The target is the CRISPR-associated endoribonuclease Cas2 from Thermoanaerobaculum.

Target sequence: MHVLVAYDVVDDRRRVRLAQRLTELLHRVQKSVFQGEVDARTLEQIYERIHQETNLSEDSVLVLRLCGHCLASIDYLGVAKHFAGGSNEDEVI

Starting minibinder: MSEAEIIGKLFDILLKYMNGGDVEEAIEILKSQIEEAKKSGESEDVIEAAEEMLRFLEHMRNRH

Predicted starting complex, target first:
């Protein structure tokens, strides 16, 4: 499964920590954009690290998931949106 | 074009403007793409993905 993560984190300290912890799991392709091939366990770790390092009352994170044959899915994580894939479990691997 | 390709193209537009581009221009482009998707009968999944990207850009704009 190919995953892209884009974020807009307000606080400088949170932003640096999120980038550090995403670099362990994904490849950084822009200042606030990461991508890579991951399995379901690693994807779970990615969401967990986003939760741990962000304040979603003021931060925003997009997670785009691409599987080979199936449709792309995207999650917006922020003030107006529910967390991670909560709208439909069928999209998760 | 597949839904995955459409969503990926829209996401690429978003990424270009995250790197110091004109966020108002990105919002206008994405709104136009949403309108075109509705008009051509694209799936609710494509439209929802595009609307979520729009909300992300609007959040960035409101921080200025």
């Amino acid at each position: 499964m190919h995953v892209l993560v884009a974020y807009d984190v307000v606080d400088d300290r949170r932003r640096v920590r999120l980038a550090q912890r995403l670099t362990e799991l994904l490849h950084r392709v822009q200042k606030s954009v990461f991508q890579g091939e991951v399995d379901a366990r690693t994807l779970e770790q990615i969401y967990e690290r986003i939760h741990q390092e962000t304040n979603l009352s003021e931060d925003s994170v997009l997670v785009l998931r691409l599987c080979g044959h199936c449709l792309a899915s995207i999650d917006y994580l922020g003030v107006a949106k529910h967390f991670a894939g909560g709208s439909n479990e069928d999209e998760v691997i | 074009m597949s839904e995955a390709e459409i969503i990926g193209k829209l996401f690429d537009i978003l990424l270009k403007y995250m790197n110091g581009g004109d966020v108002e221009e990105a919002i206008e482009i994405l709104k136009s793409q949403i309108e075109e998707a509705k008009k051509s009968g694209e799936s609710e999944d494509v439209i929802e993905a595009a609307e979520e990207m729009l909300r992300f850009l609007e959040h960035m704009r409101n921080r200025h």

Every structure and binding outcome here is a computational prediction, and none comes from an experiment.

What happens when the binder takes I7V+D45Y+A49V+F56M? Its I7 touches target L64 and A72, D45 grazes target L71, A49 meets target I74, and F56 lies against target A6, Y7, D8, S60, V61, L62 and Y76. The modelled interaction gets far weaker, and the starting design remains the parent sequence. No reliable pose emerges. Losing the broad ring of F56 is a plausible cause, though the four edits cannot be separated.

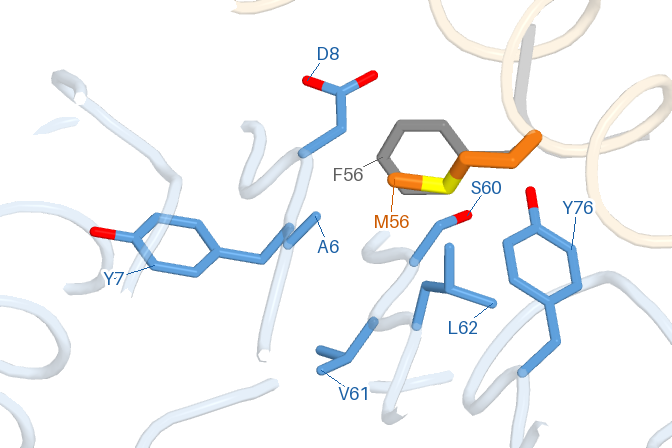
Binder edit F56M beside target A6, D8, L62 and Y76, with the old side chain gray, the new one orange and target residues blue. Here and below, any dashes link polar atoms that lie close in one sampled model; some don't hold up in repeat predictions, and the text doesn't count them.

How does E52T fare on its own? Binder E52, in helix 3, rests against target I74 and Y76. The calculation favors this mutant, which becomes the parent sequence. T52 keeps both partners, while binder E3 leaves target L71 and binder F56 leaves target A6. The contacts do not explain the gain, but a small, uncharged side chain may suit this hydrophobic strand better than glutamate.

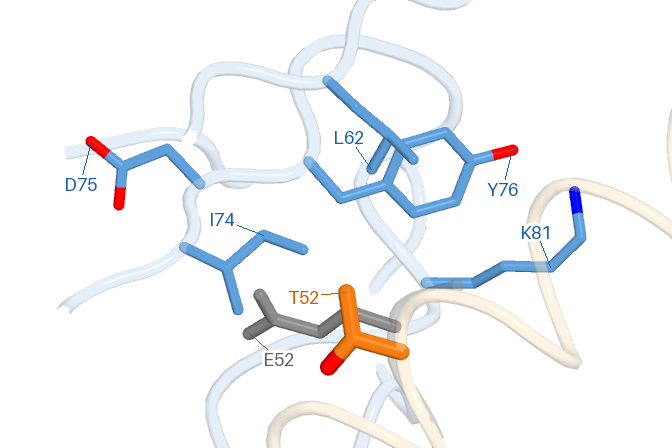
Binder edit E52T near target I74 and Y76.

What does G8L+D45N do? Neither G8, in binder helix 1, nor D45, in helix 3, has a lasting contact with the target. The modelled interaction gets stronger, and both edits are carried forward. L8 reaches target L66, N45 stays clear of the target, and binder S2 gains a hydrogen bond to the backbone of target H69. Leucine adds hydrophobic surface and suits a helix better than glycine, which may help, although removing the charge at 45 could also contribute.

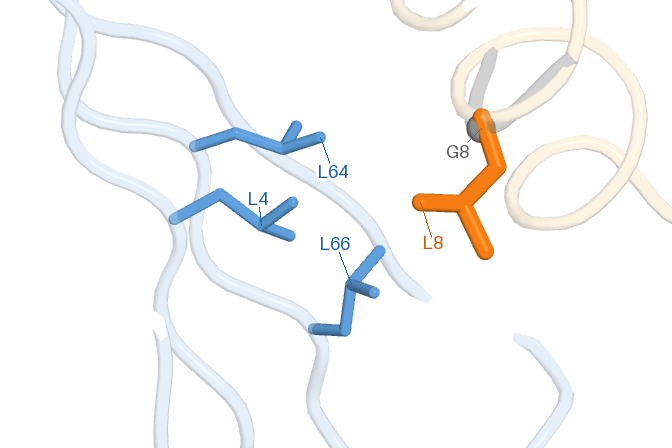
Binder edit G8L with target L4, L64 and L66.

How does the binder respond to A49W+T52Q+H59Y? Its A49 brushes target I74, T52 sits against target I74 and Y76, and H59 touches target V79. This mutant is strongly disfavored by the calculation and is set aside. It has no dependable placement on the target. Every edit adds bulk to the binding face of helix 3, so crowding is a reasonable guess, particularly from tryptophan at 49.

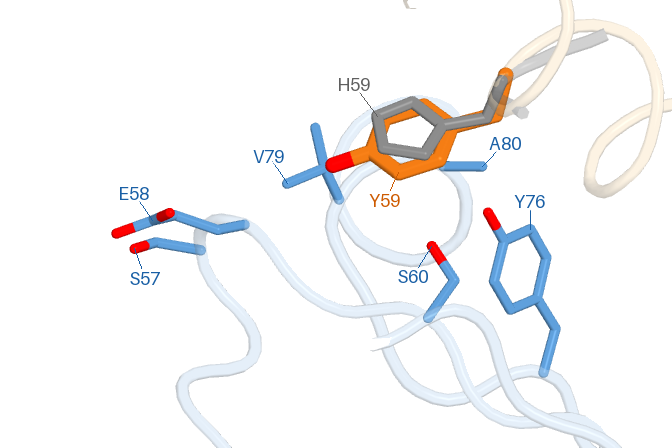
Binder edit H59Y, overlaid on the earlier design's pose, near target S60, Y76 and V79.

What follows from A4G+F56Q? Binder A4 contacts target L71, and binder F56 nestles among target Y7, S60, V61, L62 and Y76. The modelled interaction becomes much weaker, so the parent sequence stands. The complex cannot be modelled with confidence. A polar amide probably makes a poor substitute for the ring at 56, and glycine may also loosen the start of helix 1.

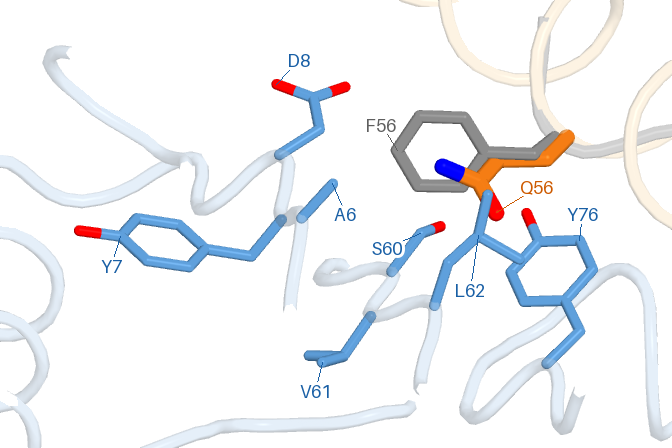
Binder edit F56Q, overlaid on the earlier design's pose, among target Y7, S60, L62 and Y76.

Where does F11N+R55I lead? Binder F11 covers target L4, L62, L64 and I74, while binder R55 lies along target Y76 and A84. The calculation heavily disfavors the pair, and neither edit is kept. No trustworthy pose is found. Asparagine is likely too small and polar for the hydrophobic patch under F11, though R55I may share responsibility.

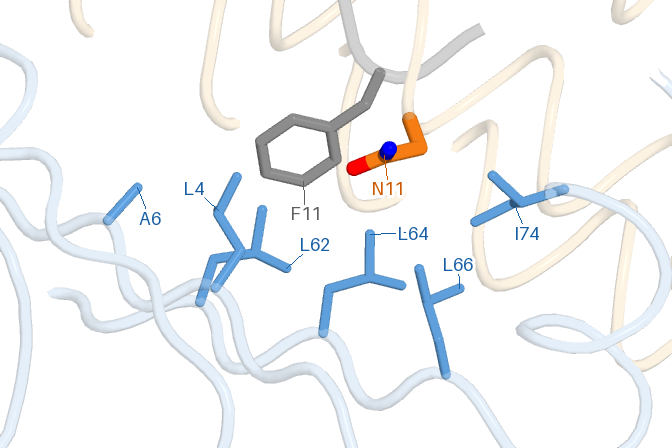
Binder edit F11N facing target L4, L62, L64 and I74.

What is the effect of I7G+H59N? In the parent sequence, I7 touches target A72 and H59 touches target V79. The modelled interaction gets far weaker, and the mutant is dropped. G7 only skims target L64, L66 and L71, and N59 hydrogen-bonds to target S60. The binder shifts, with its F11 leaving target L62 and I74 for target H2, and its L14 and L15 meeting target L4. Removing the isoleucine may deprive helix 1 of support that holds F11 in place.

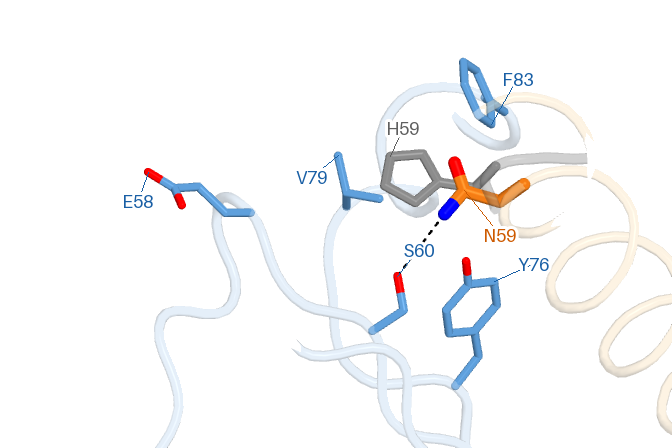
Binder edit H59N near target S60, Y76 and V79.

How does A4L+F11L+A49V+M60F compare with the parent sequence? Binder A4 meets target L71, F11 spans target L4, L62, L64 and I74, A49 lightly touches target I74, and M60 lies against target D8. The modelled interaction gets weaker, and these edits are discarded. Binder L4 reaches target L66, which binder L8 loses. V49 settles against target I74, and F60 stays by target D8. L11 retains target L4 and L64 but not L62 or I74, suggesting that leucine covers this patch less well than an aromatic ring.

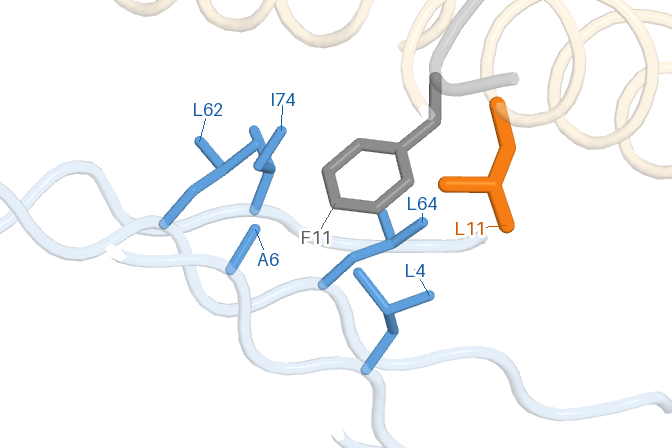
Binder edit F11L with target L4, L62, L64 and I74.

What comes of L15A+N19A+A49I+H59R? Binder L15 rests on target V33, N19 on target Q30 and H59 on target V79, while A49 just reaches target I74. This mutant is favored by the calculation and takes over as the parent sequence. A15 keeps target V33 and forms a backbone hydrogen bond with target Q30, which A19 now only grazes. R59 stays on target V79, and I49 extends across target A72, S73 and I74. Fuller packing at 49 and a closer approach at 15 could both help, but neither edit is tested alone.

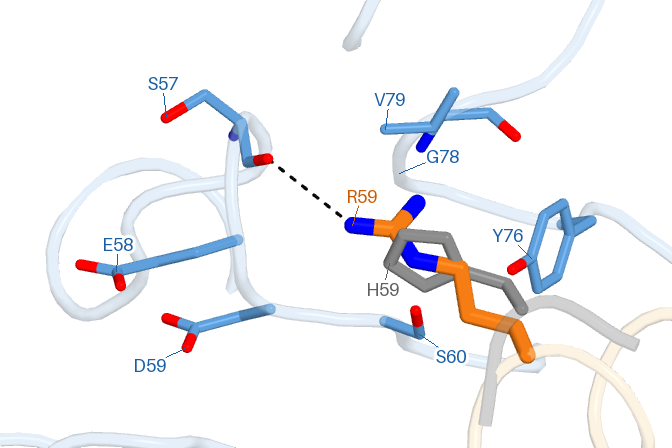
Binder edit H59R near target E58, S60, Y76 and V79.

What does A15V do by itself? Binder A15 has a backbone hydrogen bond with target Q30 and touches target V33. The modelled interaction is essentially unchanged, so alanine stays. V15 makes the same contacts. A backbone bond needs no particular side chain, and the extra methyl groups appear to add little.

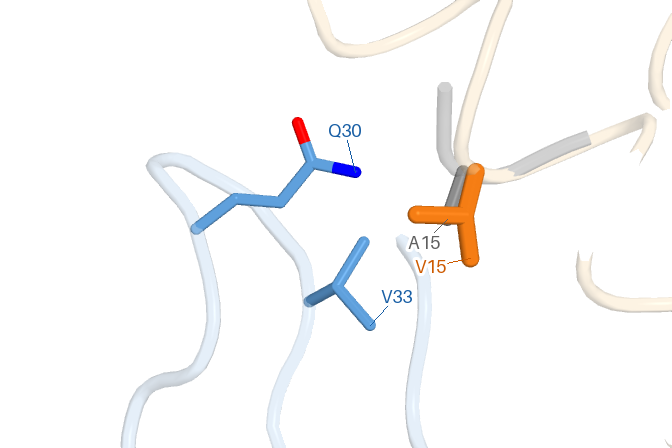
Binder edit A15V beside target Q30 and V33.

How is L14M+M53I received? Binder L14 makes glancing contact with target A6 and L62, and binder M53 leans on target I74. The calculation has no real preference, and the parent sequence is retained. M14 sits more firmly against target L62, and I53 keeps target I74. Both edits exchange hydrophobic side chains of similar size, which these sites seem to tolerate.

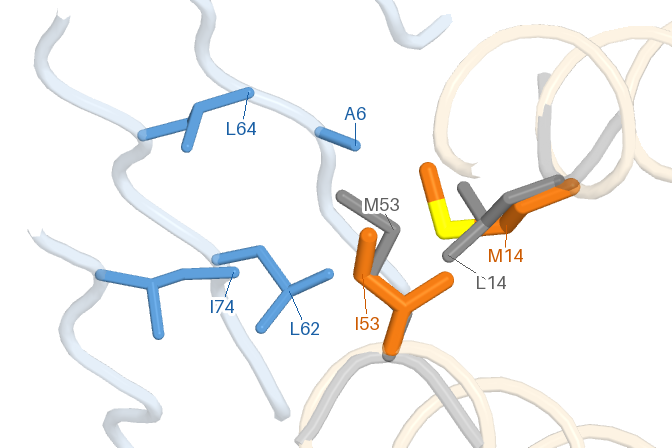
Binder edits M53I and L14M with target A6, L62, L64 and I74.

What happens with A15M+M53I+R55W? Binder A15 touches target V33 and bonds through its backbone to target Q30, M53 contacts target I74, and R55 contacts target Y76. The modelled interaction gets stronger, making this mutant the parent sequence. M15 keeps its contacts and adds packing against target Q30, while I53 remains on target I74. W55 spreads over target Y76, A80, K81 and A84 and hydrogen-bonds to the backbone of target V79. The larger side chains at 15 and 55 may help by burying more surface, but their separate shares are unknown.

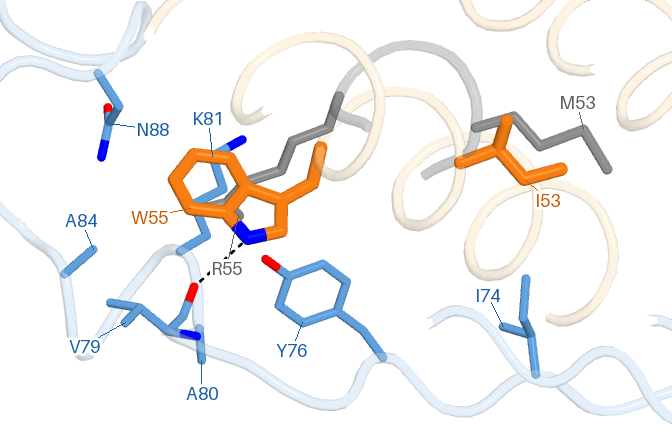
Binder edits R55W and M53I near target I74, Y76, V79, K81 and A84.

How does L14I+W55S turn out? Binder L14 brushes target A6 and L62, while W55 covers target Y76, A80, K81 and A84 and bonds to the target V79 backbone. The calculation strongly disfavors this mutant, which goes no further. I14 has no persistent partner, S55 scarcely reaches target Y76, and binder M18 loses target A6. The lost ring may matter, but so may a β-branched residue at 14 that fits poorly in helix 1.

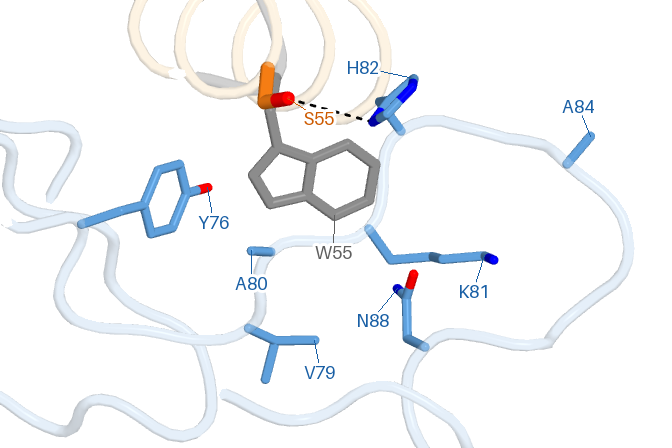
Binder edit W55S near target Y76, V79, K81 and A84.

And what about D12Q+I29V+W55A? Binder D12 and I29 make no regular contact with the target, whereas W55 has its broad footprint from target Y76 to A84. The modelled interaction holds about level, and the parent sequence is unchanged. Q12 and V29 also stay off the target, A55 touches only target K81, and binder R59 loses target V79. The contacts do not explain why this costs so little. Unless the other edits compensate, tryptophan is dispensable, which casts more suspicion on L14I in the previous mutant.

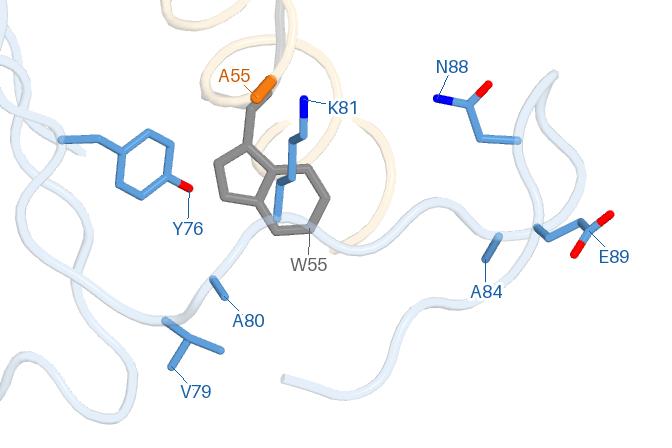
Binder edit W55A with target Y76, V79, K81 and A84.

What results from A19S+F56I+E58L? Binder A19 skims target Q30, binder E58 has no steady partner, and F56 is surrounded by target A6, Y7, S60, V61, L62 and Y76. The modelled interaction gets much weaker, and the edits are rejected. The binder finds no convincing pose. Since the other two positions contribute little contact, F56I is the likeliest cause, with branched isoleucine unable to fill the space of a flat ring.

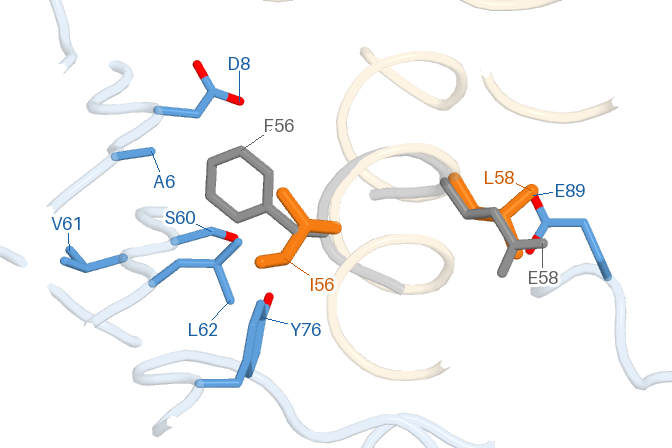
Binder edits F56I and E58L, overlaid on the earlier design's pose, with target A6, S60, L62 and Y76.

How does the binder do with M15A+E24S+W55A+R59N? Its M15 engages target Q30 and V33, E24 is away from the interface, W55 lies across target Y76 and V79 to A84, and R59 touches target V79. The mutant is disfavored by the calculation and is not adopted. A15 keeps the backbone bond and target V33 but loses packing against target Q30. S24 touches no target residue, A55 grazes target Y76 and H82, and N59 trades target V79 for a hydrogen bond to target S60. Shortening several interface side chains together may remove more packing than the binder can spare.

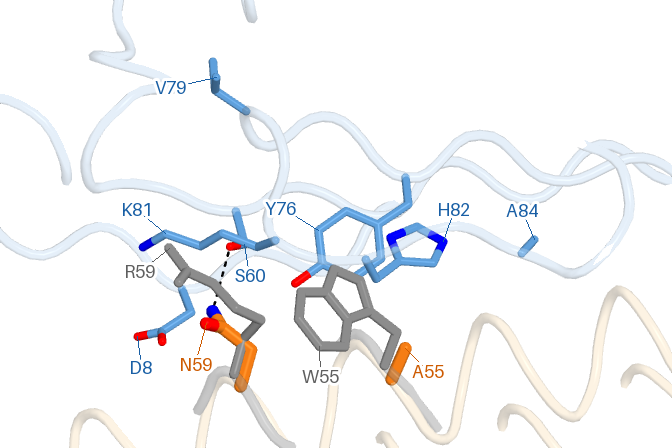
Binder edits W55A and R59N near target S60, Y76, V79 and H82.

What does M15Q+R59L+R61L+N62Q bring? Binder M15 lies against target Q30 and V33 and R59 against target V79, while R61 and N62 have no lasting target contacts. The modelled interaction gets weaker, leaving the parent sequence in place. Q15 keeps the backbone bond and target V33, L59 turns to target Y76, and positions 61 and 62 remain free. New hydrogen bonds form, including one from binder H64 to target D8, but binder M18 loses target A6, T52 loses target Y76, and W55 loses its bond to target V79. The new polar contacts apparently fail to make up for these losses.

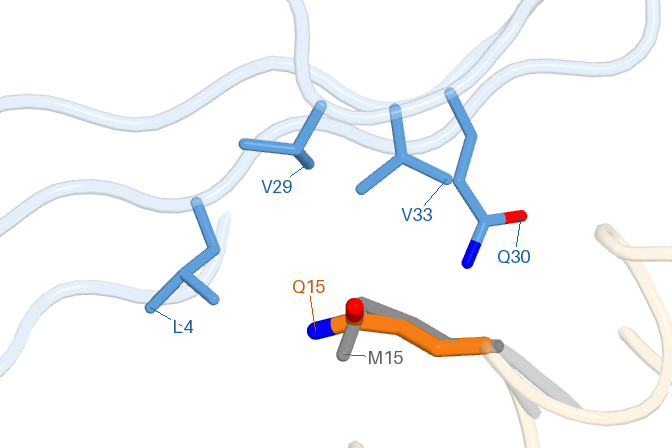
Binder edit M15Q beside target Q30 and V33.

How does L14R+F56L+E58D fare? Binder L14 lightly contacts target A6 and L62, F56 sits among target A6, Y7, S60, V61, L62 and Y76, and binder E58 has no regular partner. The calculation disfavors this mutant by a wide margin, so it is not kept. No credible pose appears. Leucine may underfill the F56 site, and arginine at 14 would bring a charge next to a hydrophobic surface.

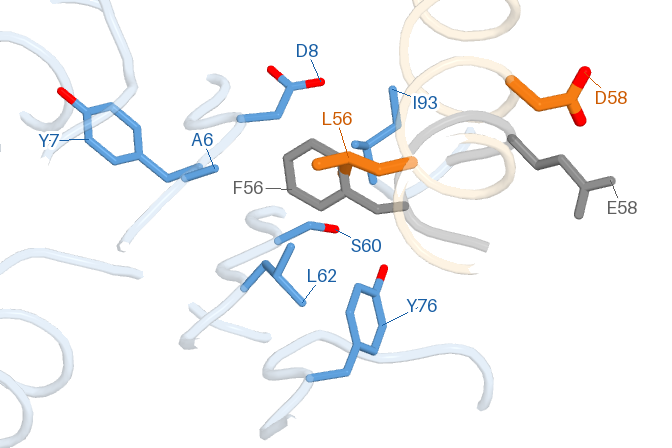
Binder edits F56L and E58D with target A6, S60, L62 and Y76.

The best design overall is the parent sequence established by A15M+M53I+R55W. Relative to the start, it carries G8L+L15M+N19A+D45N+A49I+E52T+M53I+R55W+H59R. Its modelled interaction is far stronger, and its interface is predicted with confidence.

Final minibinder: MSEAEIILKLFDILMKYMAGGDVEEAIEILKSQIEEAKKSGESENVIEIAETILWFLERMRNRH

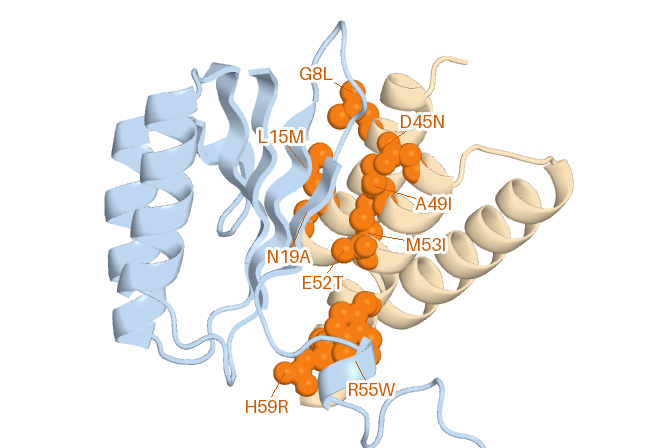
The whole final complex, with the target pale blue, the binder pale orange and side chains that differ from the start as orange spheres.

The predictions favor a binder that covers the target's largely hydrophobic strands with helices 1 and 3. They point most consistently to phenylalanine at binder 56, against target L62, Y76 and their neighbors, and at binder 11, over target L4 and L64. Every mutant that replaces either ring is disfavored, although each also carries other edits.

Around those rings, the predictions favor hydrophobic side chains: binder I7 and L8 by target L64 and L66, leucine or methionine at 14, M18 by target A6 and V33, and I49 and I53 on target I74. Threonine is preferred to glutamate at binder 52, the only gain traced to a single edit. Binder 15 keeps its backbone bond to target Q30 with several side chains, and the best design has methionine there. At the rim, binder W55 and R59 lie near target V79, though the tryptophan appears replaceable, and binder R63 forms a salt bridge with target D8 that no edit tests.

The disfavored mutants suggest avoiding glycine in helix 1, isoleucine or arginine at binder 14, very bulky residues at 49, and trimming several interface side chains at once. In these predictions, an added hydrogen bond is no assurance of a stronger interaction when packing is lost along with it.